A phenylalanine on a loop of the target sat at the center of this site, with both chains of an antibody Fv gathered around it. Our target was a TIGR04140 family protein from Thermococcus. Every structure and every effect on binding here came from computation, not from experiment.

Here is the target: MRKKLITAIPPDEVLKIKEISKAKVEIKIREVGLYFGMPRWMVVIDGSDEEVEKFMGVLMRSRAGG

And here is the starting antibody: VH: EVQLVQSGAEVKKPGSSVKVSCKASGGSTSNVAYSWVRQAPGQGLEWMGGILLSVDFANYAQKFQGRVTITADESTSTAYMELSSLRSEDTAVYYCARLSETPKTMTISWGQGTLVTVSS VL: NFMLTQPHSVSESPGKTVTISCTRSSGSFGKFGAYWYQQRPGSAPTTVIYRNDKRASGVPDRFSGSIDSSSNSASLTISGLKTEDEADYYCQSFEVFDPTAVFGGGTKLTVL

Backbone model:
Amino acid sequence: MRKKLITAIPPDEVLKIKEISKAKVEIKIREVGLYFGMPRWMVVIDGSDEEVEKFMGVLMRSRAGG
Amino acid sequence: EVQLVQSGAEVKKPGSSVKVSCKASGGSTSNVAYSWVRQAPGQGLEWMGGILLSVDFANYAQKFQGRVTITADESTSTAYMELSSLRSEDTAVYYCARLSETPKTMTISWGQGTLVTVSS
Amino acid sequence: NFMLTQPHSVSESPGKTVTISCTRSSGSFGKFGAYWYQQRPGSAPTTVIYRNDKRASGVPDRFSGSIDSSSNSASLTISGLKTEDEADYYCQSFEVFDPTAVFGGGTKLTVL
Repeated sequence: MRKKLITAIPPDEVLKIKEISKAKVEIKIREVGLYFGMPRWMVVIDGSDEEVEKFMGVLMRSRAGG
Repeated sequence: EVQLVQSGAEVKKPGSSVKVSCKASGGSTSNVAYSWVRQAPGQGLEWMGGILLSVDFANYAQKFQGRVTITADESTSTAYMELSSLRSEDTAVYYCARLSETPKTMTISWGQGTLVTVSS
Repeated sequence: NFMLTQPHSVSESPGKTVTISCTRSSGSFGKFGAYWYQQRPGSAPTTVIYRNDKRASGVPDRFSGSIDSSSNSASLTISGLKTEDEADYYCQSFEVFDPTAVFGGGTKLTVL
């Protein structure tokens, strides 16, 4: 599975989330510029369906915690 | 100062599609995004989706996922919103909004609106 | 995702001050997360406040925006109310996770 998203979550936090999730995924991050006053990044996540879902689960929980 | 001019009002049959245009004149070309927002009669503003021009990336509200397509043509400074499988509850005024920003400032400009009437 | 809750209507007399609230159900507004739009009857929206507390070009300084982190709410405050301020007011915020925007339900301001 390859998942692409645009987020205000900074690259160092995205990489920390990969670490915490223990997901076996490849992550590429590119700066997109401002959107509603916040820097945004395009994050591309490649891996098996299960591993990408594992990573996304932790990412979604970190968004809820603010 | 940016001015946004939208295409004219449309009357559509259920099951058909509509494509609304939004042409920008003037304004900065850096960090441009467009949003599409609709307003049913007597109702509030509802975000449908938007497009970030720097990466040509469109994002949609879950409610419209699979029915809405948002595109832009930078050579003509025109954004488009296409809504398919129309039904009577899609009758609304459709607005485009153009976002242009730097770290210091931001401009959000609104089009005049396009009435789309879906009649059975 | 989250919801933004506004009062359905507020009213106040000319020359007075009104505050319109916008409460976010989950996640914080953050540093630049609240936006306010004015819509007069029969007209397209116009931008009043961007990035929590910054006035759009041409907006009088009697319009101000603020954030209260303890209640997770944004506020639009209009002082020195004028009859031309009678309009619908919408707050808007967005997801940090992705570029999804959310509007509040709108508040009808009546100036009596």

I'll mark heavy-chain residues H: and light-chain residues L:, leave target residues bare, and number each chain sequentially. So our phenylalanine was F36. Each round began from the best design so far, the template.

Round one tried L:E95→Q in CDR-L3, where the glutamate only grazed R40. The mutant was predicted to engage the target about as tightly as the template, which stayed. Glutamine rested against G66, apparently to little benefit.

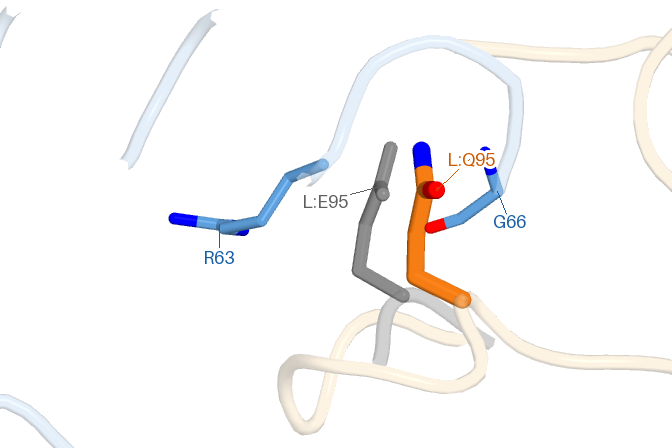
L:E95→Q near R63 and G66, with the old side chain gray, the new one orange and target residues blue. These views use one predicted model apiece and draw its polar contacts as dashes; the text goes by what most predictions agree on, which may be fewer bonds.

Round two made L:F97→N. This CDR-L3 phenylalanine leaned on R63 and hydrogen-bonded to T7 through its backbone. In the calculation, the mutation appeared to compromise binding. Asparagine could not be placed reliably, so we can only infer that the large nonpolar ring was missed.

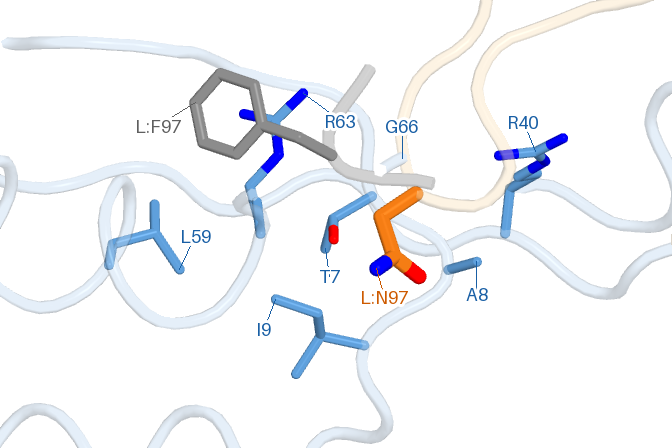
L:F97→N with T7, I9, L59 and R63.

Round three moved to CDR-H2 with H:S54→E, replacing a serine hydrogen-bonded to the V32 backbone. The prediction flagged it as probably looser than the template. Glutamate's position was uncertain; perhaps its charge was unwelcome beside that strand.

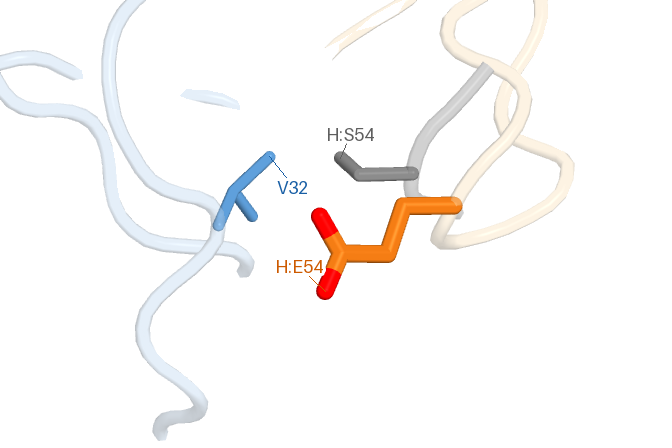
H:S54→E beside V32.

Round four tried L:F94→V, where the CDR-L3 ring lay against F36 and M38. This binder was predicted to engage the target far more tightly, and it became the template. Valine kept the F36 contact, while the backbones of L:D98 and L:P99 gained hydrogen bonds to R40 and Y35, respectively. Removing bulk probably let the loop settle closer.

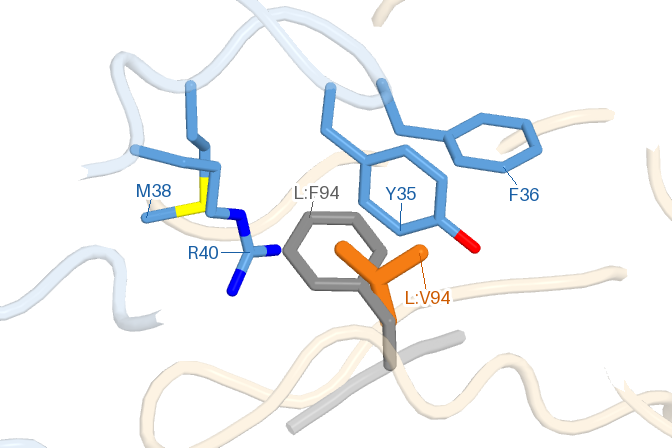
L:F94→V among Y35, F36, M38 and R40.

Round five made L:D98→G, at the aspartate whose backbone now bonded to R40. The mutation appeared to boost modelled binding and was carried forward. Glycine formed a backbone-to-backbone hydrogen bond with I6, and CDR-H2 gained packing on I6 and M42, although L:F97 and L:P99 lost hydrogen bonds. Glycine can adopt backbone angles that other residues resist, which may have helped it meet the target's strand.

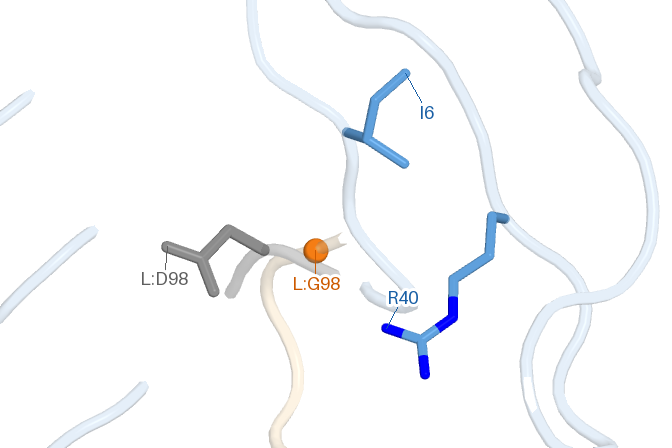
L:D98→G with I6 and R40.

Round six took H:P103→L, at a CDR-H3 proline resting on L34. It came out probably indistinguishable from the template in predicted binding. Leucine also touched L34, suggesting that either nonpolar side chain served.

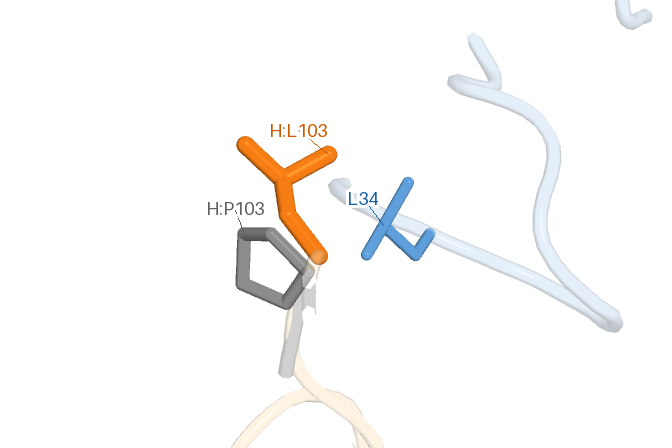
H:P103→L beside L34.

Round seven paired H:T102→N with L:V96→A. The threonine just brushed L34; the valine packed against A8, I9 and R63, its backbone bonding to T7, A8 and R40. The pair was predicted to bind about as tightly as the template. Asparagine remained peripheral, and alanine lost the packing but kept the A8 and R40 bonds, which perhaps sufficed.

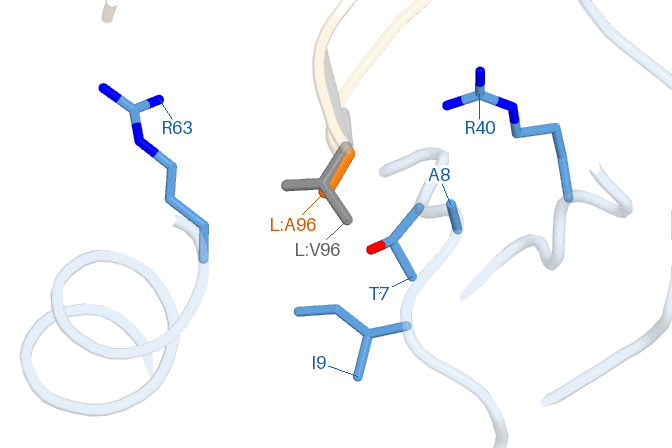
L:V96→A with T7, A8, I9, R40 and R63.

Round eight changed the same valine, L:V96→Y, alongside H:N31→G in CDR-H1, where asparagine touched G33 and L34 and bonded to the L34 backbone. Computationally, the combination appeared neutral. Glycine made no lasting contact, while tyrosine retained valine's packing and reached G66. A loss and a gain could have cancelled, or both could have been unimportant.

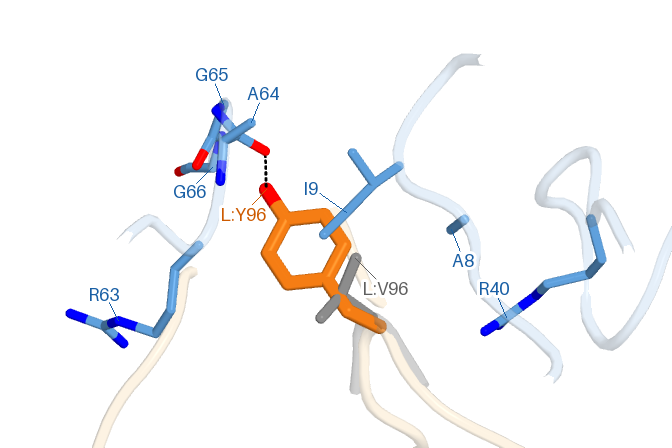
L:V96→Y with A8, I9, R40, R63 and G66.

Round nine returned to the serine bonded to V32, with H:S54→Y. The prediction put it probably level with the template. Tyrosine lay over V32 and G33 and bonded to the L34 backbone, while some heavy-chain packing lapsed elsewhere. So there seemed to be room, which pointed to charge rather than size as glutamate's earlier problem.

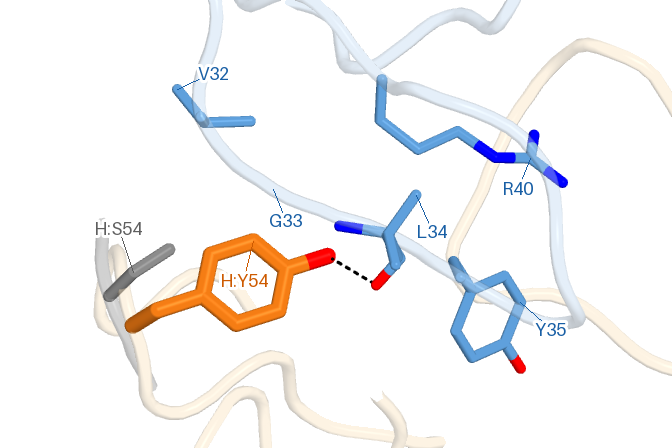
H:S54→Y near V32, G33 and L34.

Round ten combined H:E101→L with L:A101→E. The CDR-H3 glutamate lay along L34, Y35 and F36 and hydrogen-bonded to the backbones of F36 and G37; the alanine scarcely reached Y35. This binder was predicted to hold the target less tightly than the template. Leucine kept only L34, and the new light-chain glutamate met F36. Either the lost hydrogen bonds or a charge against the ring could have been responsible.

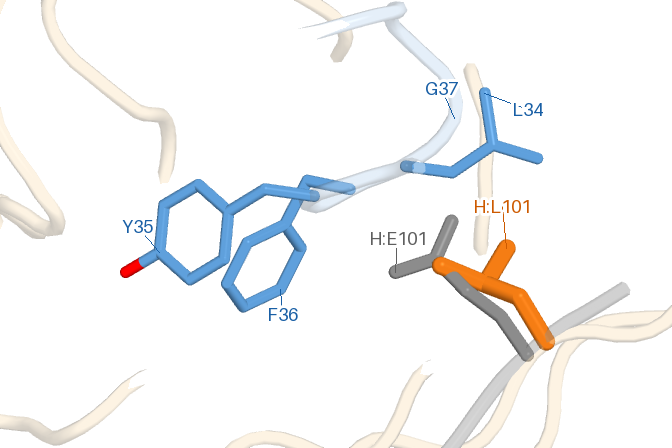
H:E101→L with L34, Y35, F36 and G37.

Round eleven tested L:V96→A alone, trimming the valine that touched A8, I9 and R63. It appeared neutral in the model. Again the backbone bonds to A8 and R40 survived, so valine's extra carbons seemed dispensable in this template.

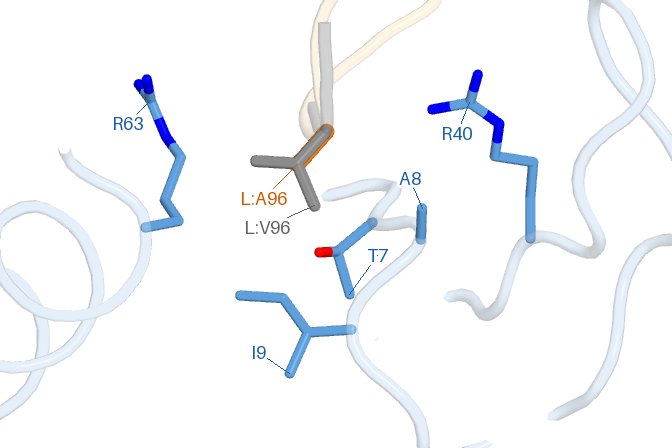
L:V96→A near T7, A8, I9, R40 and R63.

Round twelve brought H:S35→T and H:T102→Y, at residues that only skimmed Y35 and L34, respectively. The calculation flagged the pair as probably looser than the template. Threonine had no stable contact, tyrosine still hardly met L34, and H:P103 came off L34. With other contacts gained, the structure offered no clear explanation.

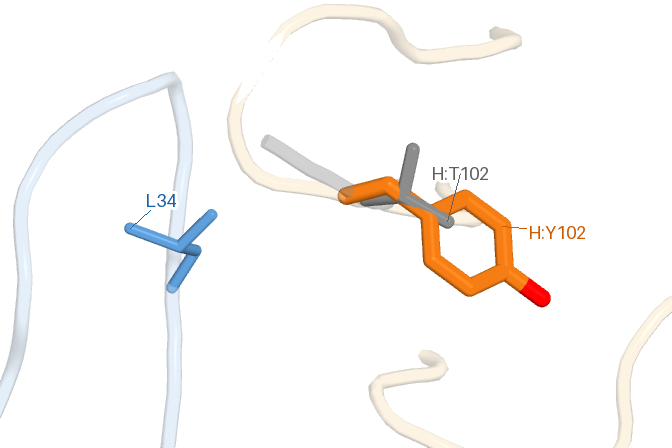
H:T102→Y beside L34.

Round thirteen joined L:E95→D and L:T100→I in CDR-L3. By now the glutamate had a salt bridge to R63 and a backbone bond to R40, while the threonine's backbone bonded to Y35. The double mutant was predicted to engage the target more tightly, and it became the template. Aspartate lost the salt bridge, kept the R40 bond and touched G66; isoleucine merely brushed Y35. Elsewhere, H:I108 met F36, L:V94 met Y35 and L:G98 bonded to R40, although H:L52 lost packing. The benefit may have come from that resettling, and neither mutation could be credited alone.

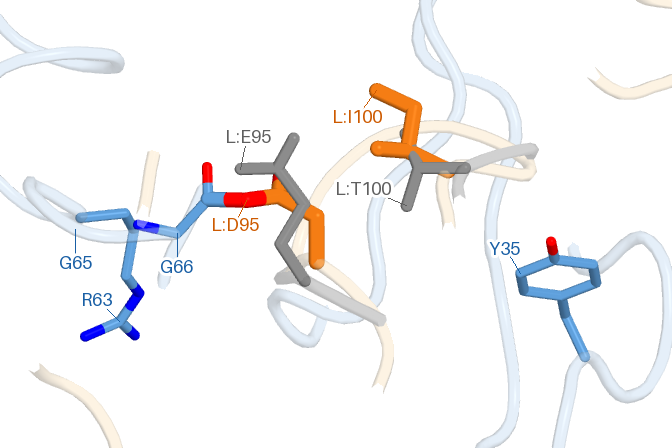
L:E95→D and L:T100→I with Y35, R63, G65 and G66.

Round fourteen made L:V96→G. Valine now packed against I9, R63 and G66, still bonding to T7, A8 and R40. The mutation appeared to weaken predicted binding. Glycine kept only the A8 bond, and the recently gained packing on Y35 and F36 disappeared. Since alanine and tyrosine had been tolerated, some side chain was probably needed to steady the backbone.

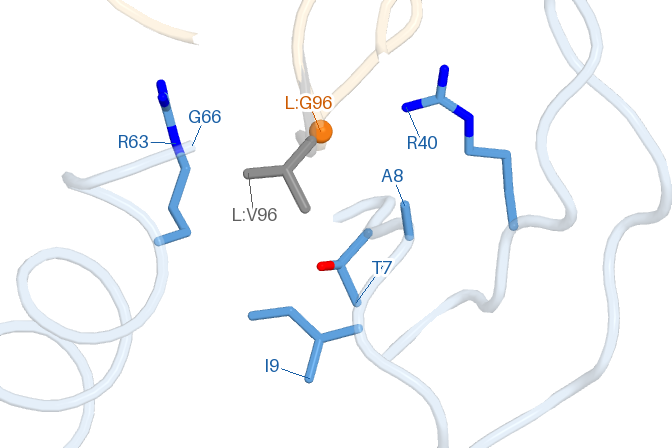
L:V96→G with T7, A8, I9, R40, R63 and G66.

Round fifteen combined L:V96→A, at that same valine, with H:I108→L, at the CDR-H3 isoleucine against F36. The prediction was probably looser binding than the template's. Alanine kept its backbone bonds but lost its packing, leucine hardly reached F36, and L:G98 let go of R40. That cast suspicion on leucine, although alanine had been tested alone only in an older template.

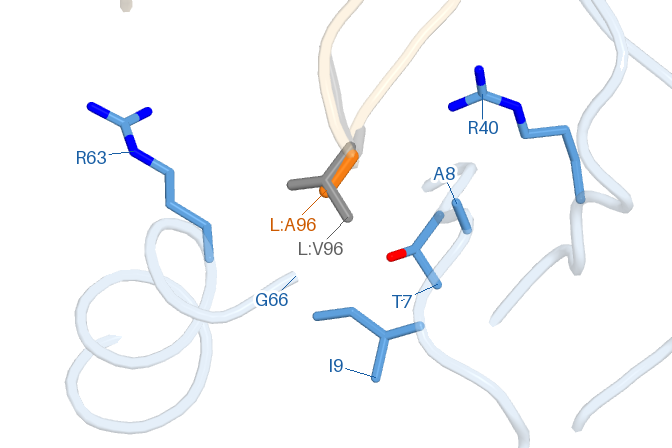
L:V96→A among T7, A8, I9, R40, R63 and G66.

Round sixteen tried H:E101→D, shortening the glutamate that held the F36 and G37 backbones. This binder was expected to engage the target about as tightly as the template. Aspartate lost the Y35 contact but preserved those hydrogen bonds, suggesting that the carboxylate mattered more than the length.

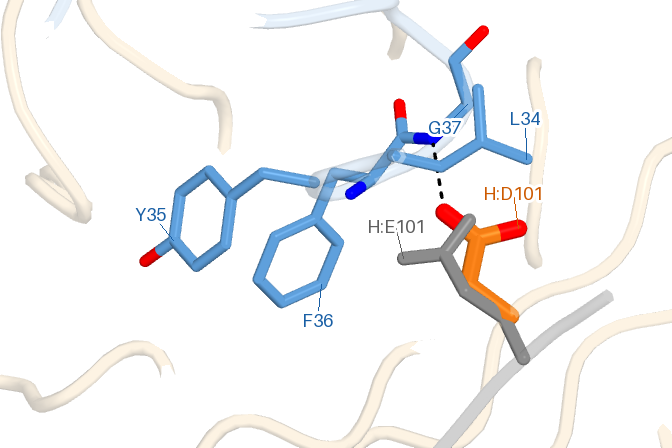
H:E101→D with L34, Y35, F36 and G37.

Round seventeen changed that glutamate again, H:E101→R, together with H:L52→V, whose leucine lightly touched V32, L34 and Y35. In the model, the pair appeared to compromise binding severely. Valine reached I6, but arginine retained only L34. Backbone NH groups need an acceptor, which arginine's side chain cannot supply; that was a likely cause, though valine's share remained unknown.

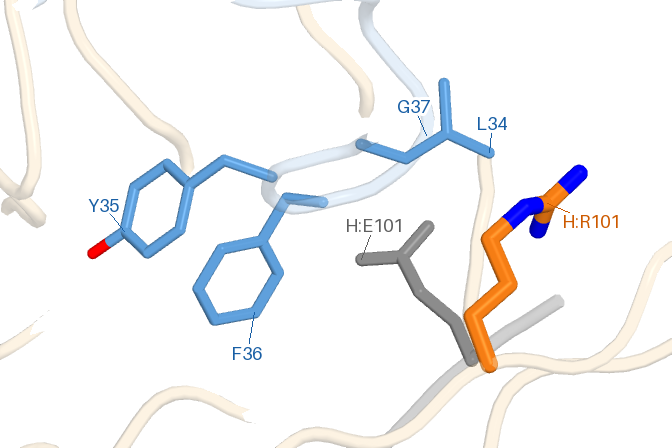
H:E101→R with L34, Y35, F36 and G37.

Round eighteen paired H:S54→T, at the serine bonded to V32, with L:Y35→F, at a CDR-L1 tyrosine that packed against F36 and bonded to its backbone. Predicted binding was probably indistinguishable from the template's. Threonine kept the V32 bond, and phenylalanine kept the packing. L:R51 took up a bond to the F36 backbone, perhaps covering for the missing hydroxyl.

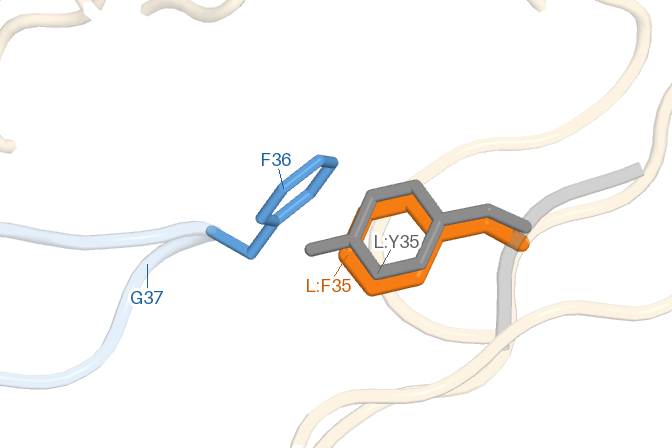
L:Y35→F beside F36 and G37.

So the best design was the template from round thirteen, carrying L:F94→V, L:E95→D, L:D98→G and L:T100→I, all in CDR-L3. It was predicted to bind far better than the start, with a confidently modelled interface.

Here is its sequence: VH: EVQLVQSGAEVKKPGSSVKVSCKASGGSTSNVAYSWVRQAPGQGLEWMGGILLSVDFANYAQKFQGRVTITADESTSTAYMELSSLRSEDTAVYYCARLSETPKTMTISWGQGTLVTVSS VL: NFMLTQPHSVSESPGKTVTISCTRSSGSFGKFGAYWYQQRPGSAPTTVIYRNDKRASGVPDRFSGSIDSSSNSASLTISGLKTEDEADYYCQSVDVFGPIAVFGGGTKLTVL

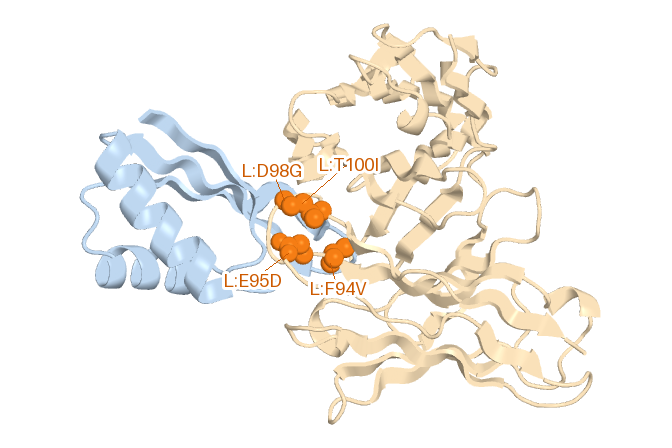
The final complex, with the target pale blue, the binder pale orange and side chains that differ from the start as orange spheres.

What, then, did this target want? The predictions favored a largely nonpolar cradle for Y35 and F36, built from H:L99, H:M106, H:I108, L:Y35 and a compact valine at L:94. They favored an acidic side chain at H:101 to hold the F36 and G37 backbones. Along CDR-L3, they preferred aspartate at L:95 together with isoleucine at L:100, some side chain at L:96, a large hydrophobic ring at L:97 against I9, L59, M60 and R63, and glycine at L:98 to pair with I6.

They disfavored phenylalanine at L:94, glycine at L:96, asparagine at L:97, glutamate at the otherwise tolerant H:54, and both combinations that took the carboxylate away from H:101.